The target is the SWIRM domain of SWI3A, a subunit of the SWI/SNF chromatin-remodelling complex of Arabidopsis thaliana. The site is a helical surface with two adjoining loops, and the binder is a three-helix minibinder of 70 residues.

Target sequence: YTIPAQSSWFLWDDIHEIERREFAEFFTESSITRTPKVYKEYRDFIINKFREDTCRRLTFTSVRKFLVGDVNLLQKVFLFLEKWGLINFSSSLKKNDH

Starting binder: SNESPEDRAAIRVRRRARSLAREAIRRYRARGGFTREALIEVVRSAERAGHSPLVIVNAAYALEQAIEQQ

Here is the predicted structure of the unmutated complex.
Amino acid sequence: YTIPAQSSWFLWDDIHEIERREFAEFFTESSITRTPKVYKEYRDFIINKFREDTCRRLTFTSVRKFLVGDVNLLQKVFLFLEKWGLINFSSSLKKNDH
Amino acid sequence: SNESPEDRAAIRVRRRARSLAREAIRRYRARGGFTREALIEVVRSAERAGHSPLVIVNAAYALEQAIEQQ
């Protein structure tokens, strides 16, 4: 699986300014579980989960089987990763023909 | 019912997180309740015990919810 060019900024061992701007609530210490560490664990799990089978669309329902947290916040992370093609990039997905 | 390997893995993660959270609540109940410092220590202890980051973040959320409901 190759990361799309628009997401070439992505680094596994860092949190980019793009991410920090999008997810400010993880960087204000507003709660014990809204921290940069927790954001990175959510992000890394979701991307790694997709990479187990890059030909299949990862669904939010599938991610929720594993991640317990604020539903709206988890969905925001999921949709952000999809927007940037870090998961579910259309050129990697195979079409399910029946 | 015959669950997928993925479903079984998800069930194990949630079960381990629930177990960790319950143990932490029992440990800290006698100490006058569960605080932010206690949550931090639970996380560190779970890391030293080799729990996966996924189990730990799920347990931490469950504990935070329990504190907020007091």

On the target, F45, F66, L67 and V68 form a hydrophobic patch bordered by K49 and K65. The site extends across helical residues K37, V38, E41 and Y42 to a loop running from E29 to R34. The starting binder lays helix 1 against target K65 and F66, reaches K37 and I32 with helix 2, and spans the patch and that loop with helix 3.

All structures and binding effects here are computed and would need confirming by experiment. Each mutant is made from, and compared with, the best design so far, called the incumbent.

## Mutant 1: A10→D, V57→L, Y61→L

In the starting binder, A10 rests against target K65 and F66, V57 against target E41, and Y61 along target V68, G69 and D70. Replacing all three is expected to hurt badly, and no reliable bound arrangement emerges. A carboxylate pressed against target F66 could be costly, as could losing the tyrosine ring, but the effects cannot be separated.

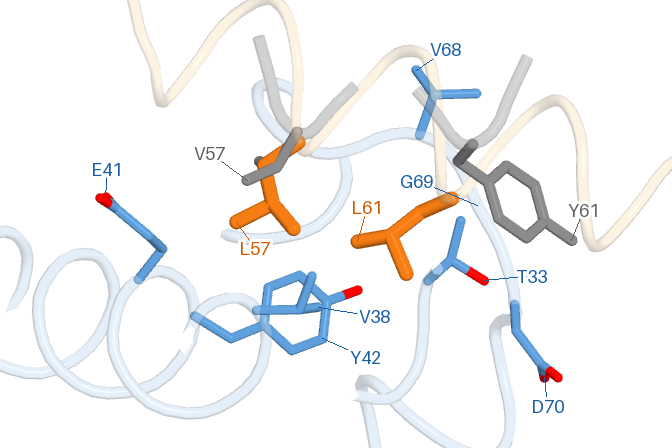
Y61→L and V57→L, with old side chains in gray, new ones in orange, and target residues including V38, E41, Y42 and V68 in blue. Throughout, dashed lines are the polar contacts of just the one model drawn; the discussion ignores those that don't recur across predictions.

## Mutant 2: E6→D, A9→E, E64→D

Binder E6 forms a salt bridge with target K49 and, like A9, touches target F66. Binder E64 hydrogen-bonds to target S31 and T33. The mutations are expected to make little difference and are not kept. D6 and E9 both pair with target K49, while the shorter D64 still touches T33 but loses the hydrogen bonds. The gain and loss may cancel.

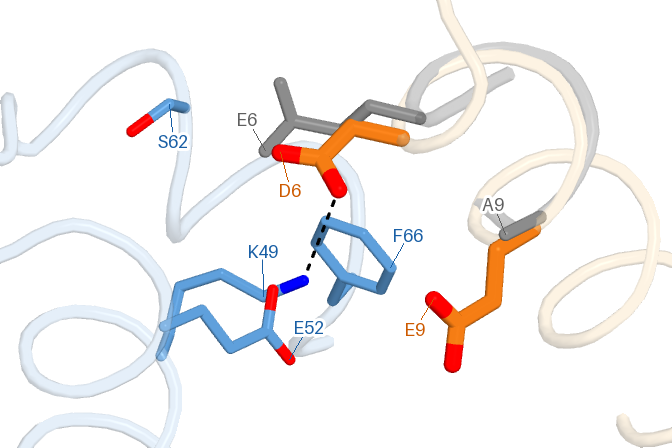
E6→D and A9→E beside target K49, E52, S62 and F66.

## Mutant 3: A9→W, P53→N, E64→L

Binder A9 touches target F66, P53 lies against target E41, and E64 bonds to the hydroxyls of target S31 and T33. This combination is expected to hurt severely. The binder cannot be placed with confidence, so its new contacts are unknown. Leucine cannot make the glutamate's hydrogen bonds and tryptophan may crowd helix 1, though any of the three could be responsible.

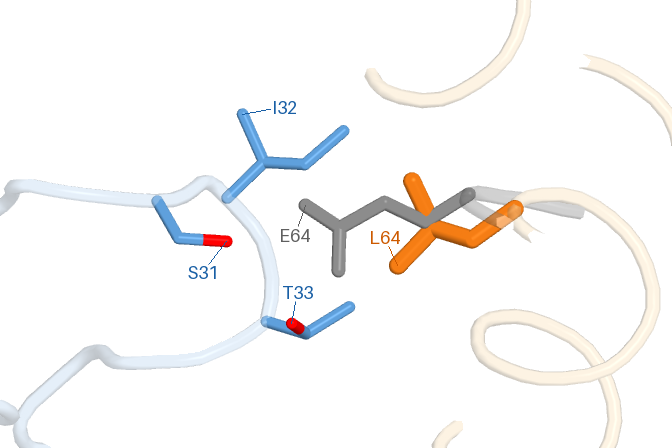
E64→L beside target S31, I32 and T33.

## Mutant 4: L54→F

Binder L54, on helix 3, sits among target F45, F66 and L67. Phenylalanine here is expected to hurt greatly, leaving no trustworthy model of the complex. Since the side chain remains hydrophobic, shape is the likely problem: a larger, rigid ring may not fit where leucine does.

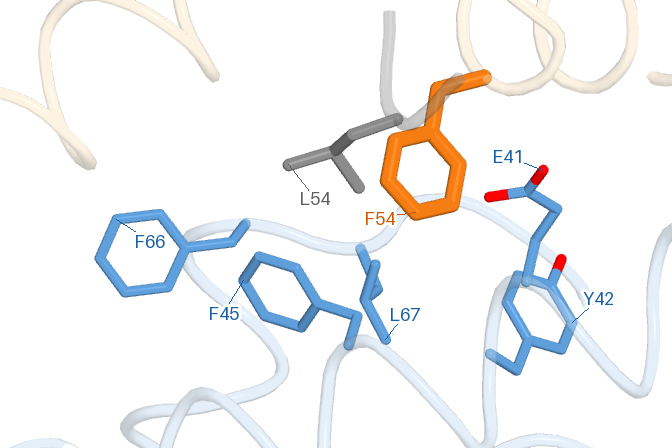
L54→F with target E41, Y42, F45, F66 and L67.

## Mutant 5: V57→N

One turn further along helix 3, binder V57 leans on target E41. Asparagine is expected to neither help nor hurt, and the starting design remains the incumbent. N57 hydrogen-bonds to target E41 and touches V38, while binder R14 loses its bond to the backbone of target K65. The position seems to tolerate a polar group that finds a partner.

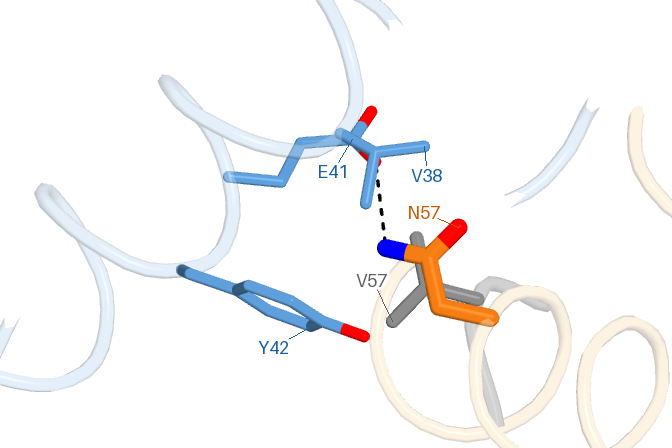
V57→N with target V38, E41 and Y42.

## Mutant 6: A10→M, A60→Q, Y61→W

Binder A10 contacts target K65 and F66, A60 grazes target T33, and Y61 covers target V68 to D70. Enlarging all three is expected to hurt a great deal. M10 and W61 keep the same partners, Q60 makes only glancing contacts, and binder A9 comes away from target F66. Extra bulk may shift helix 1, but the contacts do not explain so large a loss.

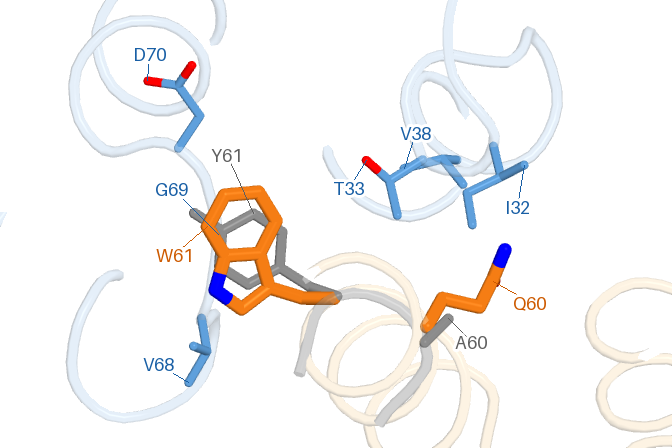
Y61→W and A60→Q with target I32, T33, V38 and V68 to D70.

## Mutant 7: E6→Y, L39→I, Y61→N

Binder E6 pairs with target K49, L39 on helix 2 touches target I32, and Y61 lies on the target's V68 loop. The set is expected to hurt. Y6 trades the salt bridge for hydrogen bonds to target S62, I39 stays on target I32, and N61 bonds to target Y42 and the V68 backbone. The new bonds may not repay the loss of a charge pair and of the ring at 61.

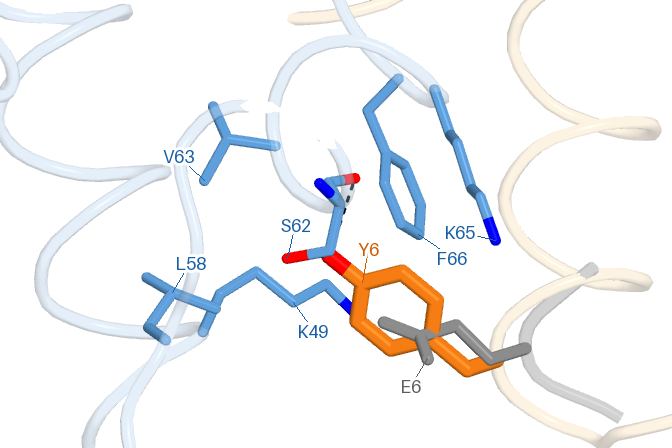
E6→Y with target residues including K49, S62 and F66.

## Mutant 8: P53→M

Binder P53 sits early in helix 3, against target E41. Methionine is expected to help, and this mutant becomes the incumbent. M53 touches the same residue, while binder R36 gains a hydrogen bond to the backbone of target E29 and binder A60 settles onto target I32. Exchanging rigid proline for a flexible side chain may let the binder seat better.

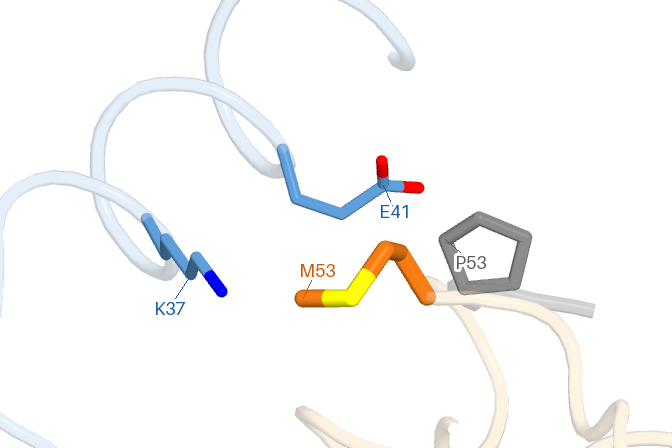
P53→M beside target K37 and E41.

## Mutant 9: A60→K

In the new incumbent, binder A60 rests on target I32. A lysine here is expected to hurt. K60 only brushes target I32, T33 and V38, and the binder loses both the E47 salt bridge to target K37 and the R36 bond to target E29. On this background, the long, charged side chain seems to disturb contacts without supplying a firm one itself.

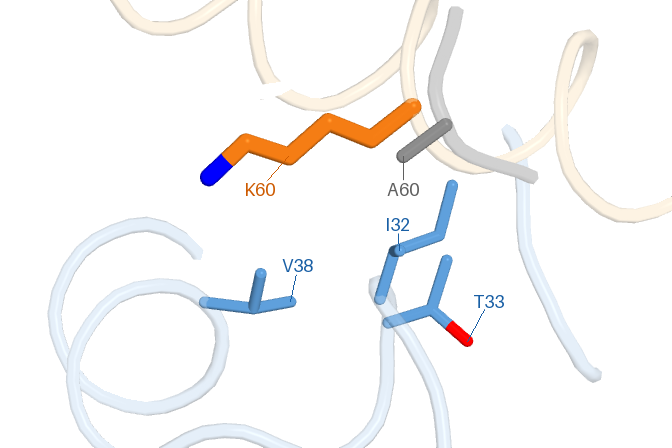
A60→K with target I32, T33 and V38.

## Mutant 10: E6→D, V57→L, I67→L

Binder E6 pairs with target K49, V57 now touches target V38, E41 and Y42, and I67 has no lasting contact with the target. These conservative mutations are expected to leave binding about the same and are not kept. D6 preserves the salt bridge, L57 touches target V38 and Y42, and L67 stays out of the interface. Contacts gained and lost elsewhere may balance out.

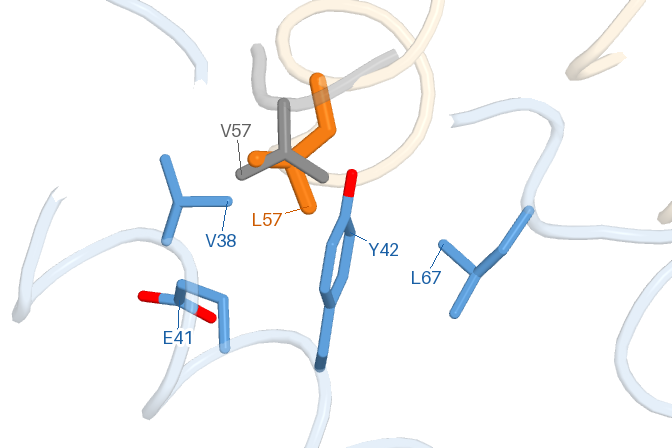
V57→L with target V38, E41, Y42 and L67.

## Mutant 11: L54→R

Binder L54 nestles against target F45, F66 and L67, and its backbone hydrogen-bonds to target E41. Arginine is expected to hurt severely, and no dependable complex is predicted. Burying a charge among hydrophobic groups is probably costly. Together with the phenylalanine result, this suggests a spot selective for both size and chemistry.

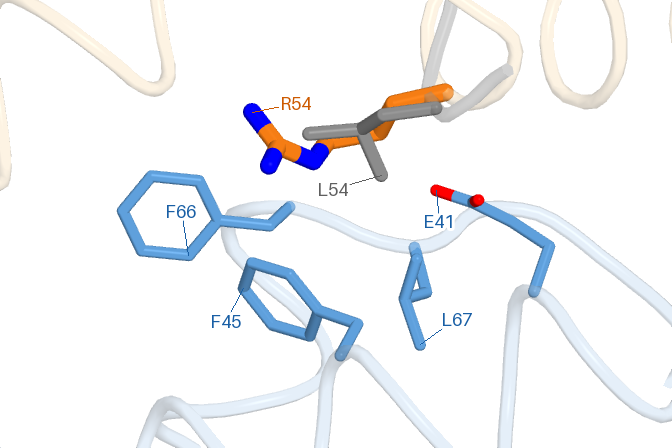
L54→R with target E41, F45, F66 and L67.

## Mutant 12: A9→K

The methyl group of binder A9 touches target F66. Changing it to lysine is expected to hurt. K9 keeps that contact, but binder E47 loses its salt bridge to target K37. Positive charge may also be unwelcome near target K49, which glutamate reaches from this position in mutant 2, although the model shows no direct repulsion.

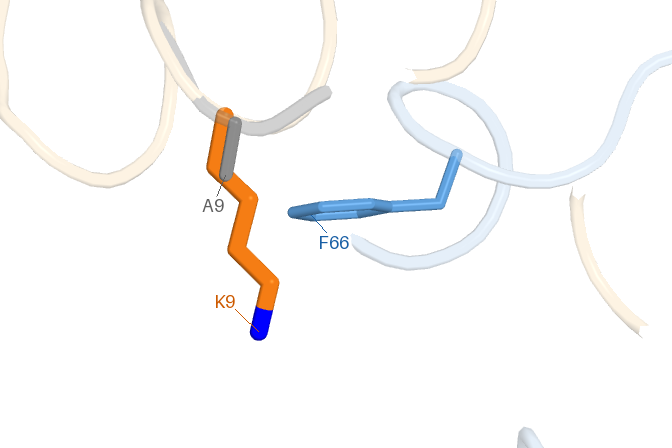
A9→K beside target F66.

## Mutant 13: E6→D, L39→A, V57→L

Binder E6 contacts target K49 and F66, L39 lies on target I32, and V57 meets target V38, E41 and Y42. Together the mutations are expected to help, and all three join M53 in the incumbent. D6 and L57 keep their partners. A39 nearly lets go of target I32, while binder E64 gains contact with that residue and a bond to the T33 backbone.

A smaller residue at 39 may let this target loop approach helix 3. Mutant 10 shares the other two mutations and so hints at a role for L39→A, but it also carries I67→L and is not a clean comparison.

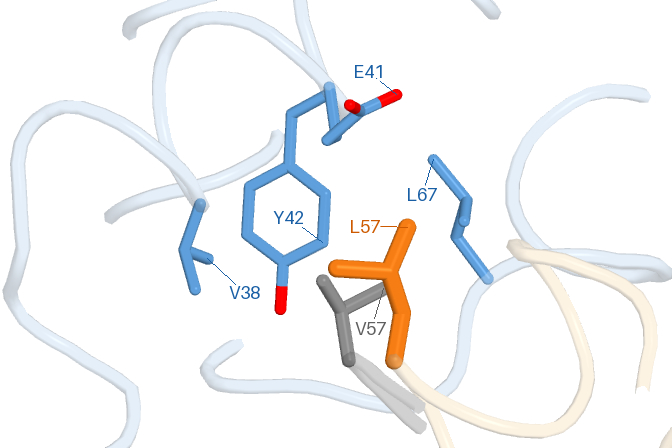
V57→L among target V38, E41, Y42 and L67.

## Mutant 14: Y61→F, L63→W, E64→I

Binder Y61 covers target V68 to D70, and L63 grazes target I32. Binder E64 hydrogen-bonds to target S31 and T33 and pairs with R34. This more hydrophobic set is expected to hurt badly. F61 touches target T33 in place of D70, W63 finds no stable partner, and I64 scarcely reaches T33. Losing the glutamate's polar network is a plausible cause, though it is not tested alone.

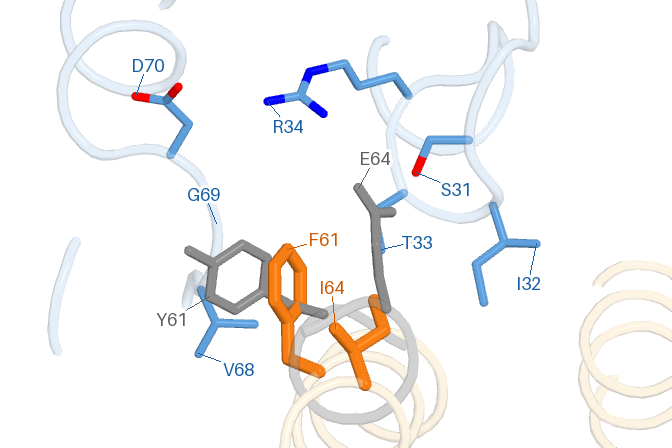
Y61→F and E64→I with target S31 to R34 and V68 to D70.

## Mutant 15: S19→A, Y28→L, A60→R

Binder S19 and Y28, on helix 1, lie outside the interface, and A60 lightly brushes target I32 and T33. No real change is expected, so the incumbent stands. R60 bonds to the backbone of target I32 and touches V38, but binder E64 loses its bonds to target S31 and T33. One way of holding the loop may simply replace another.

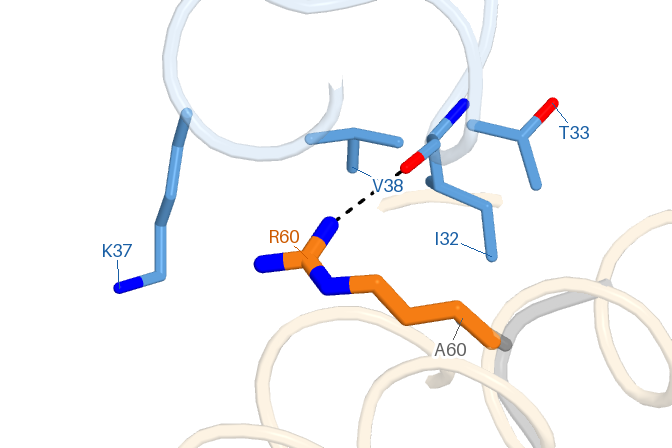
A60→R with target I32, T33, K37 and V38.

## Mutant 16: E3→L, I40→L, A60→K

Binder E3 is in a loop with no lasting target contact, I40 rests on target I32, and A60 skims target I32 and T33. The trio is expected to help slightly and is kept. L3 remains out of contact, L40 stays on target I32, and K60 lies near the like charge of target K37. Binder R36 and E64 gain bonds to the backbones of target E29 and I32, respectively, which may outweigh that repulsion. Since A60→K alone is unfavorable in mutant 9, the lysine may be merely tolerated here.

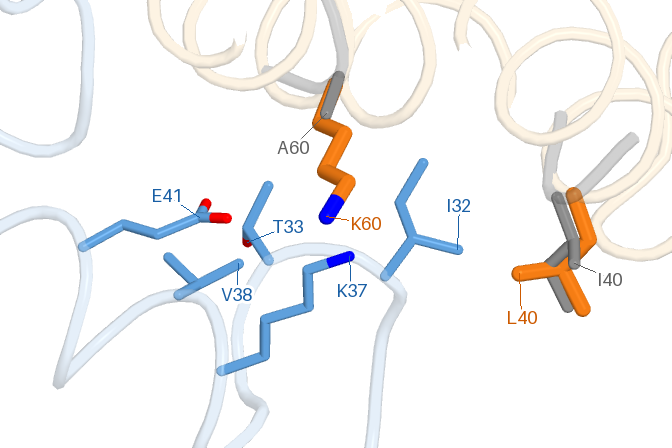
A60→K and I40→L with target I32, T33, K37, V38 and E41.

## What the target wants

Mutant 16 is the best design of the series and is predicted to be far better than the start. It carries E3→L, E6→D, L39→A, I40→L, P53→M, V57→L and A60→K, and its interface is modelled with confidence.

Final binder: SNLSPDDRAAIRVRRRARSLAREAIRRYRARGGFTREAALEVVRSAERAGHSMLVILNAKYALEQAIEQQ

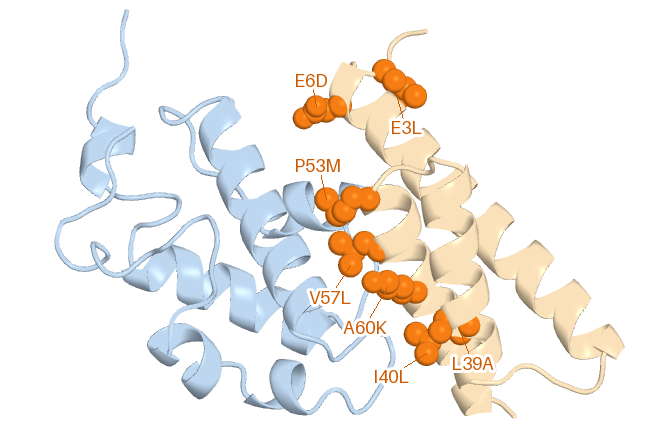
The final complex, with the target in pale blue, the binder in pale orange, and side chains that differ from the start as orange spheres.

The predictions favor an interface built on binder helix 3. Leucine at 54 suits target F45 and F66, and methionine is preferred to proline at 53, beside target E41. Position 57 is more forgiving, accepting valine, leucine or asparagine. The best designs keep tyrosine at 61 on target V68 and G69, and glutamate at 64 bonded to target S31 and T33, although neither position is varied alone. Binder N58, never mutated, bonds to the backbone of target F66 and V68.

Around this core, the favored designs place acidic residues at binder 6, 7 and 47, opposite target K49, K65 and K37. They keep alanines at 9 and 10 against target F66, and combine a small residue at 39 with an aliphatic one at 40 near target I32.

The predictions argue most clearly against phenylalanine or arginine at binder 54 and lysine at 9. Combined mutations also caution against bulk or charge at 10, hydrophobic residues at 64, and replacing Y61. A long basic side chain at 60 has no demonstrated benefit of its own and is best judged together with its neighbors.